Client: What is the starting design, and how does it sit? The target is a DUF493 domain-containing protein from Deltaproteobacteria.

Target sequence: MYNINGVIVANEKIRHLRYEPLRRRLNEIPYWPHRYLHKVIGKSGELFEKSIADLEVKFPNMKRTQFGKSRNGTYISITFELQADHVDEIISLWLASEEIEDCVKIL

Starting minibinder: SEEEELERRMKKYSPEVLEIIKELLKKEYSEEDVFDIMELVVDAFELNKKEGSIGGLAAAIQTEEEAAQ

The predicted pose of the binder on its target:
Amino acid sequence: MYNINGVIVANEKIRHLRYEPLRRRLNEIPYWPHRYLHKVIGKSGELFEKSIADLEVKFPNMKRTQFGKSRNGTYISITFELQADHVDEIISLWLASEEIEDCVKIL
Amino acid sequence: SEEEELERRMKKYSPEVLEIIKELLKKEYSEEDVFDIMELVVDAFELNKKEGSIGGLAAAIQTEEEAAQ
């Protein structure tokens, strides 16, 4: 949903500011490209799986390198590997990961 | 005794992992679910250490920022 100029724009700005400390710290890295592992832990199910598939469409250079399942089977983890050319790719991935349904934690 | 068991389980985790446990408990995950999730979290931290990935740095920074909110 889009609200004109006030509310929606302010919410998007707040989302982008959320990762500015991360961006600042990653900007200290002197060499690029860099191998980046992005780990997503979520509740096993169709909503989570669909959200992950959507994420992979947005980041076609990202590949799954590991899968984990908790002892009770309720939670899964998926590890992605990305050869990141810029800090912005990592930030974009964190922003897009906010859309993952049933996500528990990103590491 | 339940307090002793919880303290024993918490004692083995690093400060970074403990912050995630606290976060999940604040979000009203049950203790059973928290420790089930934490199996995956510990594996993730061990993988970052083994691979030398900047993903571990990114996760630590973001966890610290969320705790400061």
């Amino acid at each position: 949903m889009y609200n004109i100029n006030g509310v929606i724009v302010a919410n998007e700005k707040i989302r982008h500011l959320r990762y500015e400390p991360l961006r600042r710290r990653l900007n200290e890295i002197p060499y690029w490209p860099h191998r980046y592992l992005h780990k997503v832990i979520g509740k096993s199910g169709e909503l989570f799986e669909k959200s992950i598939a959507d994420l992979e469409v947005k980041f076609p250079n990202m590949k799954r390198t590991q899968f984990g399942k908790s002892r009770n089977g309720t939670y899964i983890s998926i590890t992605f590997e990305l050869q990141a050319d810029h800090v912005d790719e990592i930030i974009s991935l964190w922003l897009a990961s906010e859309e993952i349904e049933d996500c528990v934690k990103i590491l | 005794s339940e307090e002793e068991e919880l303290e024993r389980r918490m004692k083995k985790y690093s400060p970074e992992v403990l912050e995630i446990i606290k976060e999940l408990l604040k979000k009203e995950y049950s203790e059973e679910d928290v420790f089930d999730i934490m199996e995956l979290v510990v594996d993730a931290f061990e993988l970052n250490k083994k691979e030398g990935s900047i993903g571990g740095l990114a996760a630590a920074i973001q966890t610290e920022e969320e705790a400061a909110q």

Consultant: The binder's second helix lies across the target's strands, its third reaches the helix bearing target Leu22 and Arg25, and its first touches target Lys105. All structures and changes in binding here come from computation, not measurement. Each design mutates the parent, the best binder so far.

Client: What does Lys49Glu do?

Consultant: It is predicted to improve binding, and becomes part of the parent. Neither side chain at this second-helix position keeps a hold on the target, so contacts don't explain the gain. A more negative binder may suit the target's many lysines and arginines.

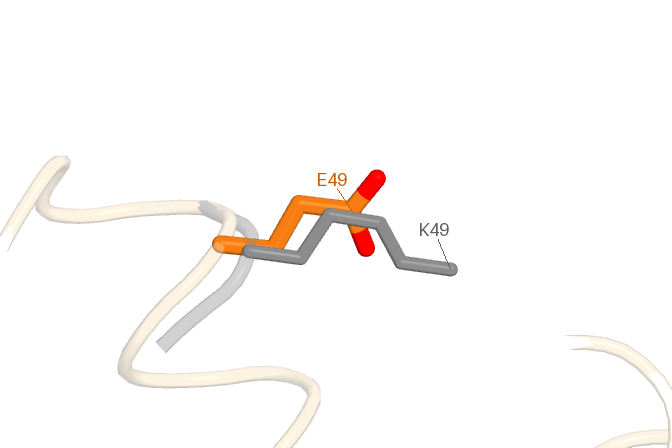
Lys49Glu, with the old side chain gray and the new one orange; target residues, blue in these close-ups, are too distant to appear. Here and below, any dashes link polar atoms that lie close in one sampled model; a bond that most other predictions lack is treated as absent in the text.

Client: And Glu39Thr/Ile61Asp?

Consultant: That design scores far below the parent. Binder position 39 only grazes the target either way. In the third helix, Ile61 rests against target Leu22 and Arg25, whereas aspartate merely brushes target Pro21, and the binder shifts. Losing a nonpolar contact may be costly, though either mutation could be responsible.

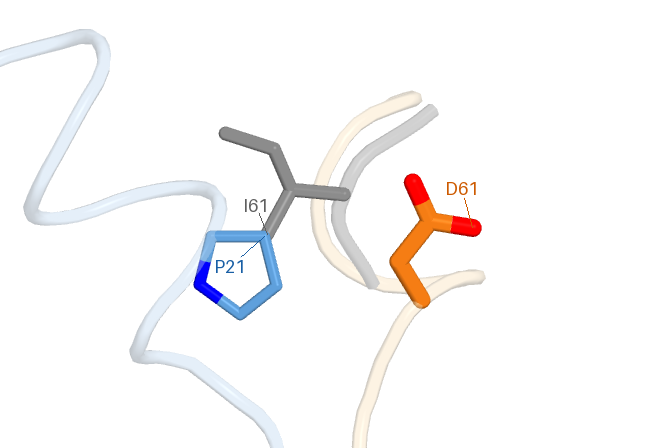
Ile61Asp beside target Pro21, with the old binder overlaid on the new pose.

Client: How does Leu57Ile/Glu66Lys fare?

Consultant: It is predicted to impair binding greatly. Both sit in the third helix. Ile57 gains contact with target Arg25, but Lys66 gives up the salt bridge to target Lys105. Putting like charges together is a plausible cause, although this pair cannot establish it.

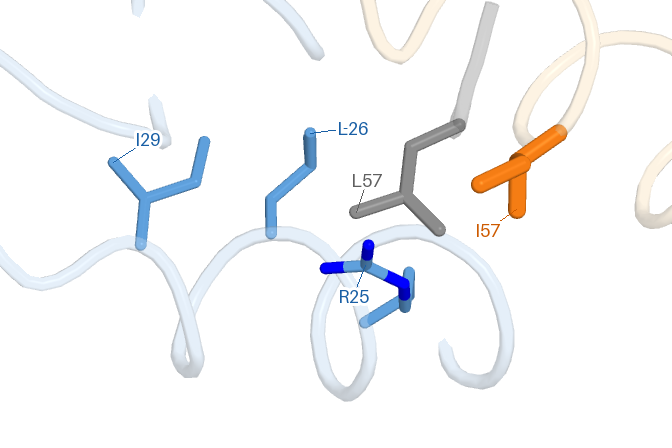
Leu57Ile with target Arg25, Leu26 and Ile29.

Client: What about Leu57Glu?

Consultant: It scores below the parent. Leucine only skims target Leu26 and Ile29, while glutamate forms a salt bridge with target Arg25, so an added charge pair is not automatically a gain. Binder Asp36 also changes its hydrogen bonds to the target loop around Arg71, as it does in many designs.

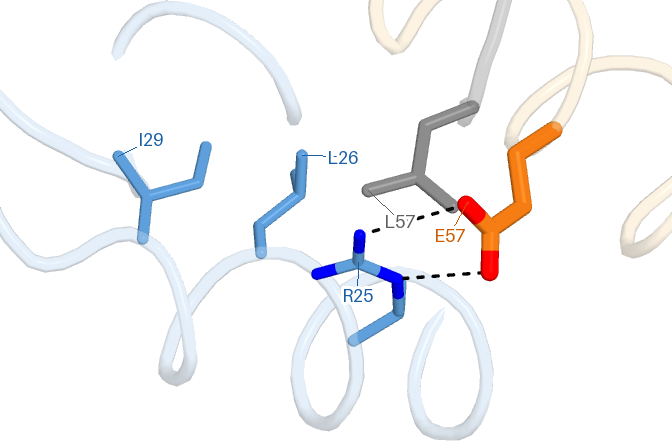
Leu57Glu near target Arg25, Leu26 and Ile29.

Client: What happens with Tyr29Leu/Leu47Phe?

Consultant: Predicted binding is much weaker. Tyr29, in a binder loop, lies against target Tyr75 and Val104, and the smaller leucine hardly reaches Tyr75. In the second helix, Phe47 keeps target Leu37 but trades target Lys39 and Thr79 for Gln66. Either change in fit could matter.

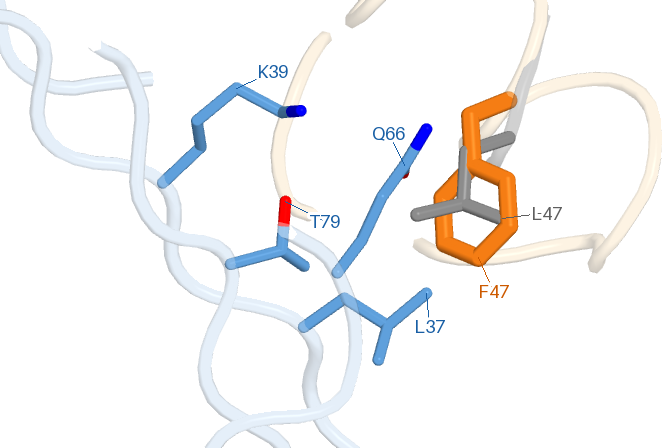
Leu47Phe among target Leu37, Lys39, Gln66 and Thr79.

Client: And Ile61Val?

Consultant: It scores about level with the parent, which stays. Valine preserves the contacts with target Leu22 and Arg25 and adds target Pro21. A slightly smaller branched, nonpolar side chain seems to do the same job.

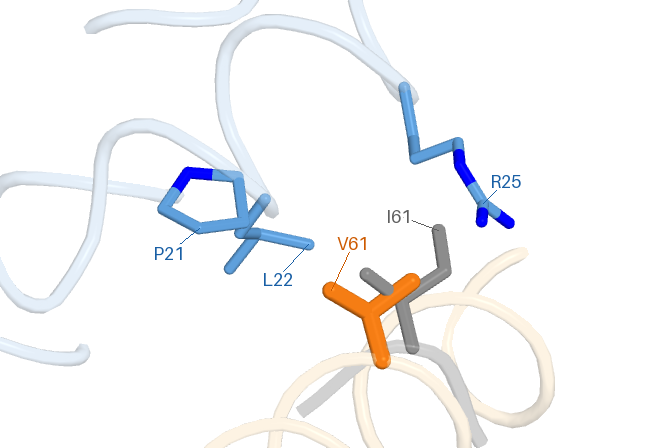
Ile61Val against target Pro21, Leu22 and Arg25.

Client: What does Glu66Trp do?

Consultant: It is predicted to impair binding severely. Tryptophan still touches target Lys105 but cannot make the salt bridge. Both replacements of binder Glu66 lose that bridge, and this one comes alone, which suggests the negative charge matters.

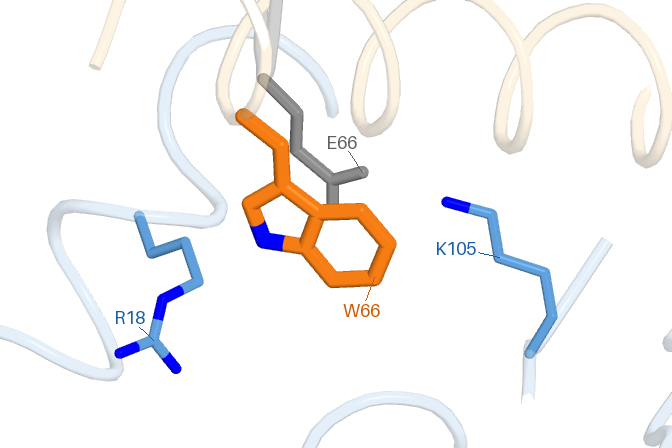
Glu66Trp with target Arg18 and Lys105.

Client: And next door, Glu65Tyr?

Consultant: This design falls below the parent. Both side chains lean on target Pro21, so the ring finds no new partner. The contacts give no clear reason, though removing an acid near a basic surface may contribute.

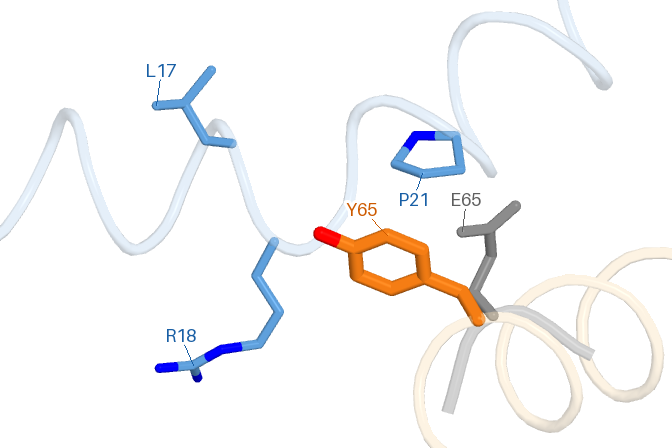
Glu65Tyr near target Leu17, Arg18 and Pro21.

Client: How about Phe35Tyr?

Consultant: Predicted binding is essentially unchanged, and the parent stays. Phe35, in the second helix, touches target Arg71, while tyrosine makes no lasting contact. That contact appears dispensable.

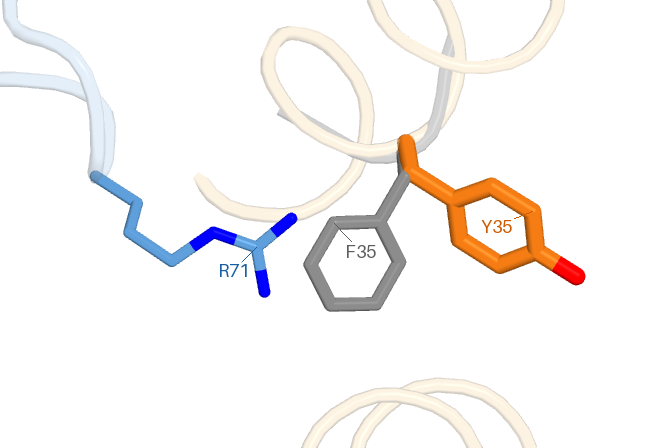
Phe35Tyr with target Arg71.

Client: What comes of Glu23Asp/Phe45Trp?

Consultant: The pair is predicted to impair binding. In the second helix, Trp45 meets target Leu107 more fully than phenylalanine does. In the first, Asp23 loses the salt bridge to target Lys105, probably because it is shorter than glutamate. That loss may outweigh the added packing, but the effects are not separated.

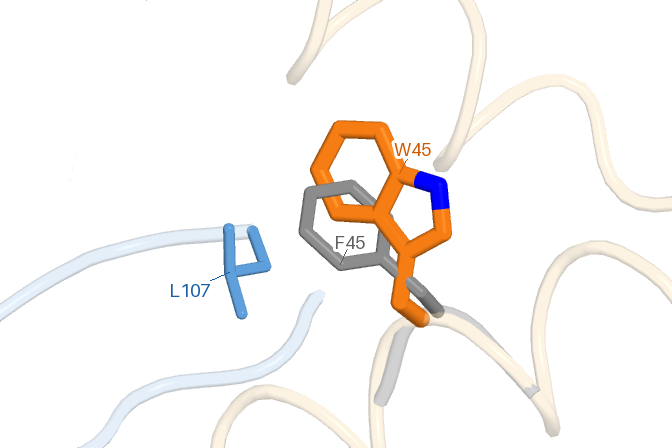
Phe45Trp beside target Leu107.

Client: And Gln62Tyr?

Consultant: It scores far below the parent. From the third helix, glutamine fits against target Tyr19 and Trp94. Tyrosine loses both and only brushes target Arg18, so the rigid ring probably cannot occupy the same space.

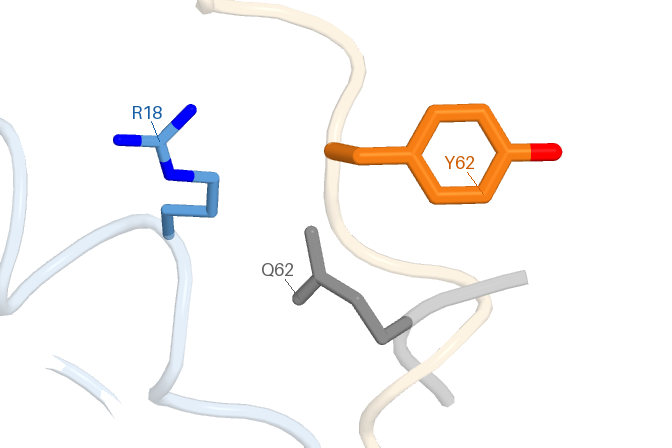
Gln62Tyr near target Arg18, with the old binder overlaid on the new pose.

Client: What about Asp33Glu/Ile54Met?

Consultant: The prediction is a large loss of binding. Glu33, in the second helix, keeps the hydrogen bond to target Tyr75 but no longer nestles against it. Ile54, at the start of the third helix, fits among target Ile29, Trp32, His34 and Tyr36; methionine keeps only Ile29 and adds target Leu26. The pocket may prefer a compact, branched shape, though both mutations shed contacts.

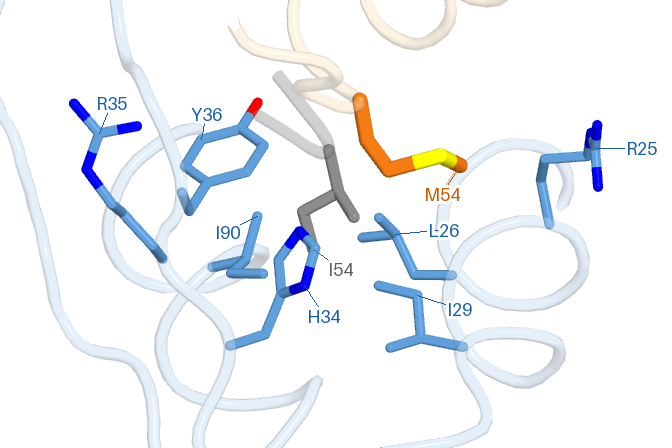
Ile54Met with target residues including Leu26, Ile29, His34 and Tyr36.

Client: How does Leu47Asp/Asn48Tyr do?

Consultant: It scores above the parent and takes its place. Asp47 gives up leucine's contacts with target Leu37 and Thr79, but forms a salt bridge with target Lys39 and a hydrogen bond with target Gln66. Asn48 hardly reaches the target in the old parent, whereas Tyr48 lies against target Leu37, Lys39 and Leu107 and hydrogen-bonds to the backbone of both leucines. An acid for the lysine and a ring with a polar tip both seem suitable, so the credit belongs to the pair.

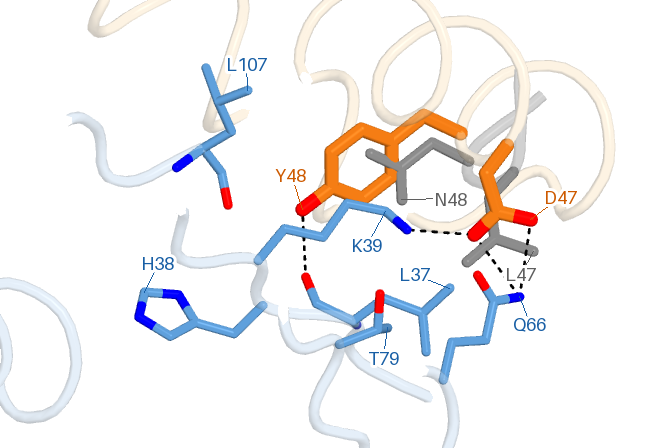
Leu47Asp/Asn48Tyr with target residues including Leu37, Lys39, Gln66 and Leu107.

Client: What does Asp33Asn/Ala44Arg do?

Consultant: It is predicted to impair binding sharply. Asn33 still touches target Tyr75. Ala44, in the second helix, sits against target Lys39, and arginine reaches further, to target Leu37 and Leu107. However, binder Asp47 and Tyr48 both lose hold of that lysine. The long, positive side chain may displace better interactions, though the charge lost at binder position 33 could also count.

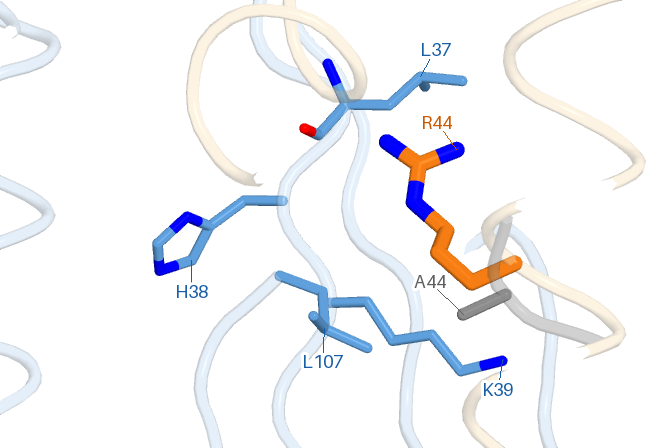
Ala44Arg with target Leu37, His38, Lys39 and Leu107.

Client: And Ser53Phe?

Consultant: It scores below the parent. This serine, in the loop before the third helix, hydrogen-bonds to the backbone of target Arg35 and Leu37. Phenylalanine has no hydroxyl and finds no stable contact, while binder Ile54 loses much of its pocket. The serine probably anchors the loop and positions its neighbor.

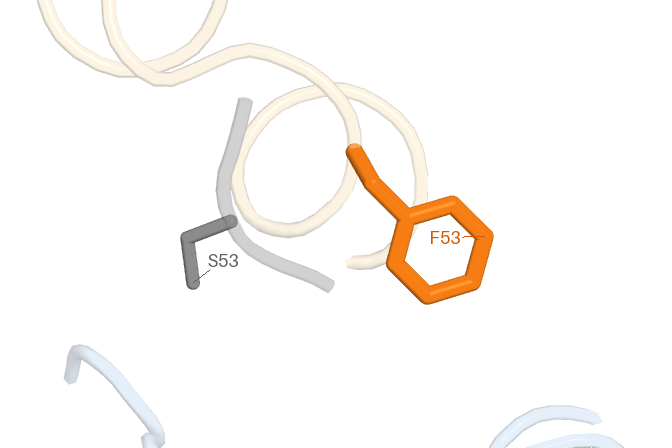
Ser53Phe, with the old binder overlaid on the new pose and no target residue near enough to draw.

Client: What about Leu40Tyr/Ala58Glu?

Consultant: It scores far below the parent, and no reliable placement on the target emerges, so the new contacts are unknown. In the parent, second-helix Leu40 is surrounded by target residues including Ile41, Tyr75 and Ser77, while third-helix Ala58 touches target Tyr36. A bigger ring or a charge could plausibly disrupt these close fits.

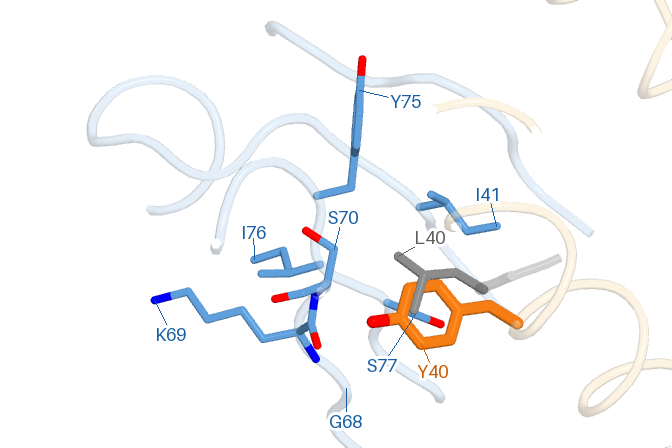
Leu40Tyr with target residues including Ile41, Ser70, Tyr75 and Ser77.

Client: How does Lys22Arg fare?

Consultant: It is predicted to improve binding, and is carried forward. Neither side chain at this first-helix position engages the target consistently. Elsewhere, binder Glu2 gains a salt bridge to target Arg71, and binder Asp36 switches hydrogen bonds in the same target loop. Any effect seems indirect, and its cause is unclear.

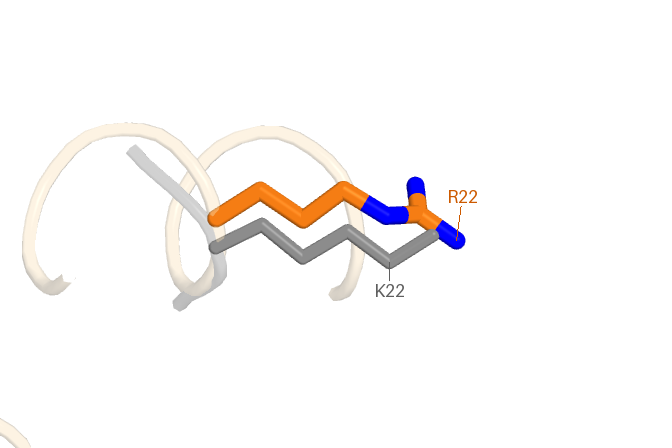
Lys22Arg, with no target residue near enough to draw.

Client: And Leu57Glu on this parent?

Consultant: This time it scores about the same as the parent, and is not kept. Glutamate again replaces a glancing contact with a salt bridge to target Arg25, while binder Ser53 and Ile54 each lose an interaction. In neither background does the bridge bring a predicted gain.

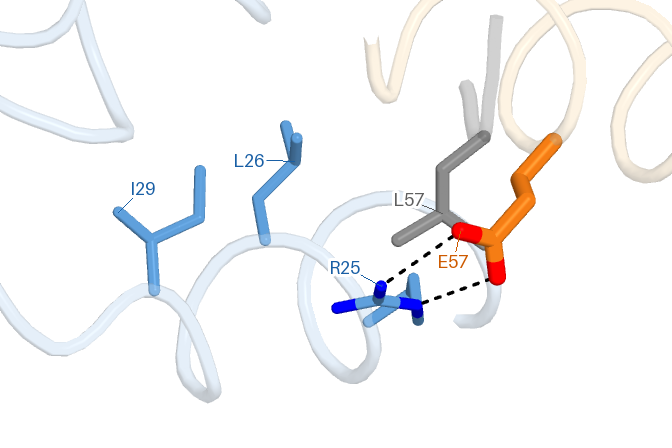
Leu57Glu beside target Arg25, Leu26 and Ile29.

Client: What happens with Ile37Val/Gly55Tyr?

Consultant: Predicted binding drops steeply. Val37, in the second helix, retains isoleucine's contacts with target Tyr75 and Val104. Gly55, in the third, lies just by target Tyr36 and Leu37, yet tyrosine finds no lasting partner there. The binder shifts and its Asp33 loses the hydrogen bond to target Tyr75. There may be no room for a ring, though the valine cannot be excluded.

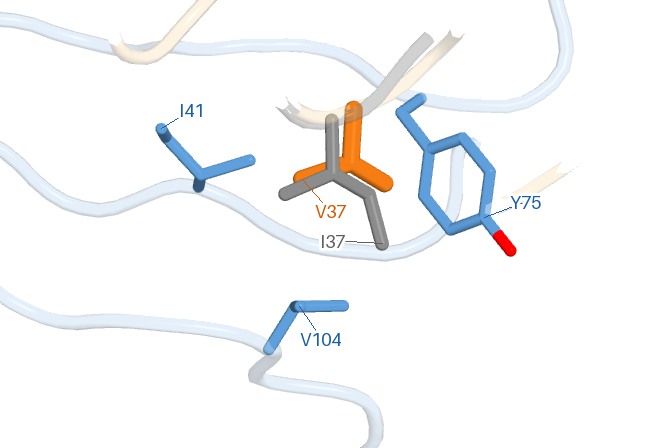
Ile37Val with target Ile41, Tyr75 and Val104.

Client: Which design is best overall?

Consultant: The one carrying Lys22Arg/Leu47Asp/Asn48Tyr/Lys49Glu. It scores far above the start, and its interface is predicted with confidence.

Final sequence: SEEEELERRMKKYSPEVLEIIRELLKKEYSEEDVFDIMELVVDAFEDYEKEGSIGGLAAAIQTEEEAAQ

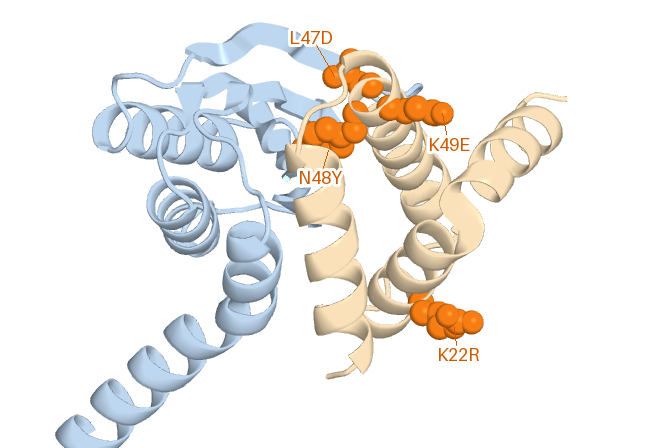
The final complex, with the target pale blue, the binder pale orange and the side chains that differ from the start as orange spheres.

Client: So what does this target want from a binder?

Consultant: The predictions favor nonpolar side chains that fit closely: binder Leu40 on the strands, Ile54 in the pocket by target Trp32 and Tyr36, and isoleucine or valine at binder position 61. They favor acids facing the target's lysines, with Glu66 and probably Glu23 at target Lys105, and Asp47, together with Tyr48, at target Lys39. Binder Ser53 supplies a small hydrogen-bonding group for the target's backbone, and Gln62 a slim fit against target Tyr19 and Trp94. Away from the interface, they prefer Glu49 and Arg22 on the binder, for uncertain reasons.

They disfavor aromatic rings at binder positions 53, 62, 65 and 66. Bulk at binder positions 40, 44, 55 and 58 also looks risky, although that evidence comes only from paired mutations. Above all, they argue against gaining a contact at the expense of a well-fitted pocket or an existing salt bridge.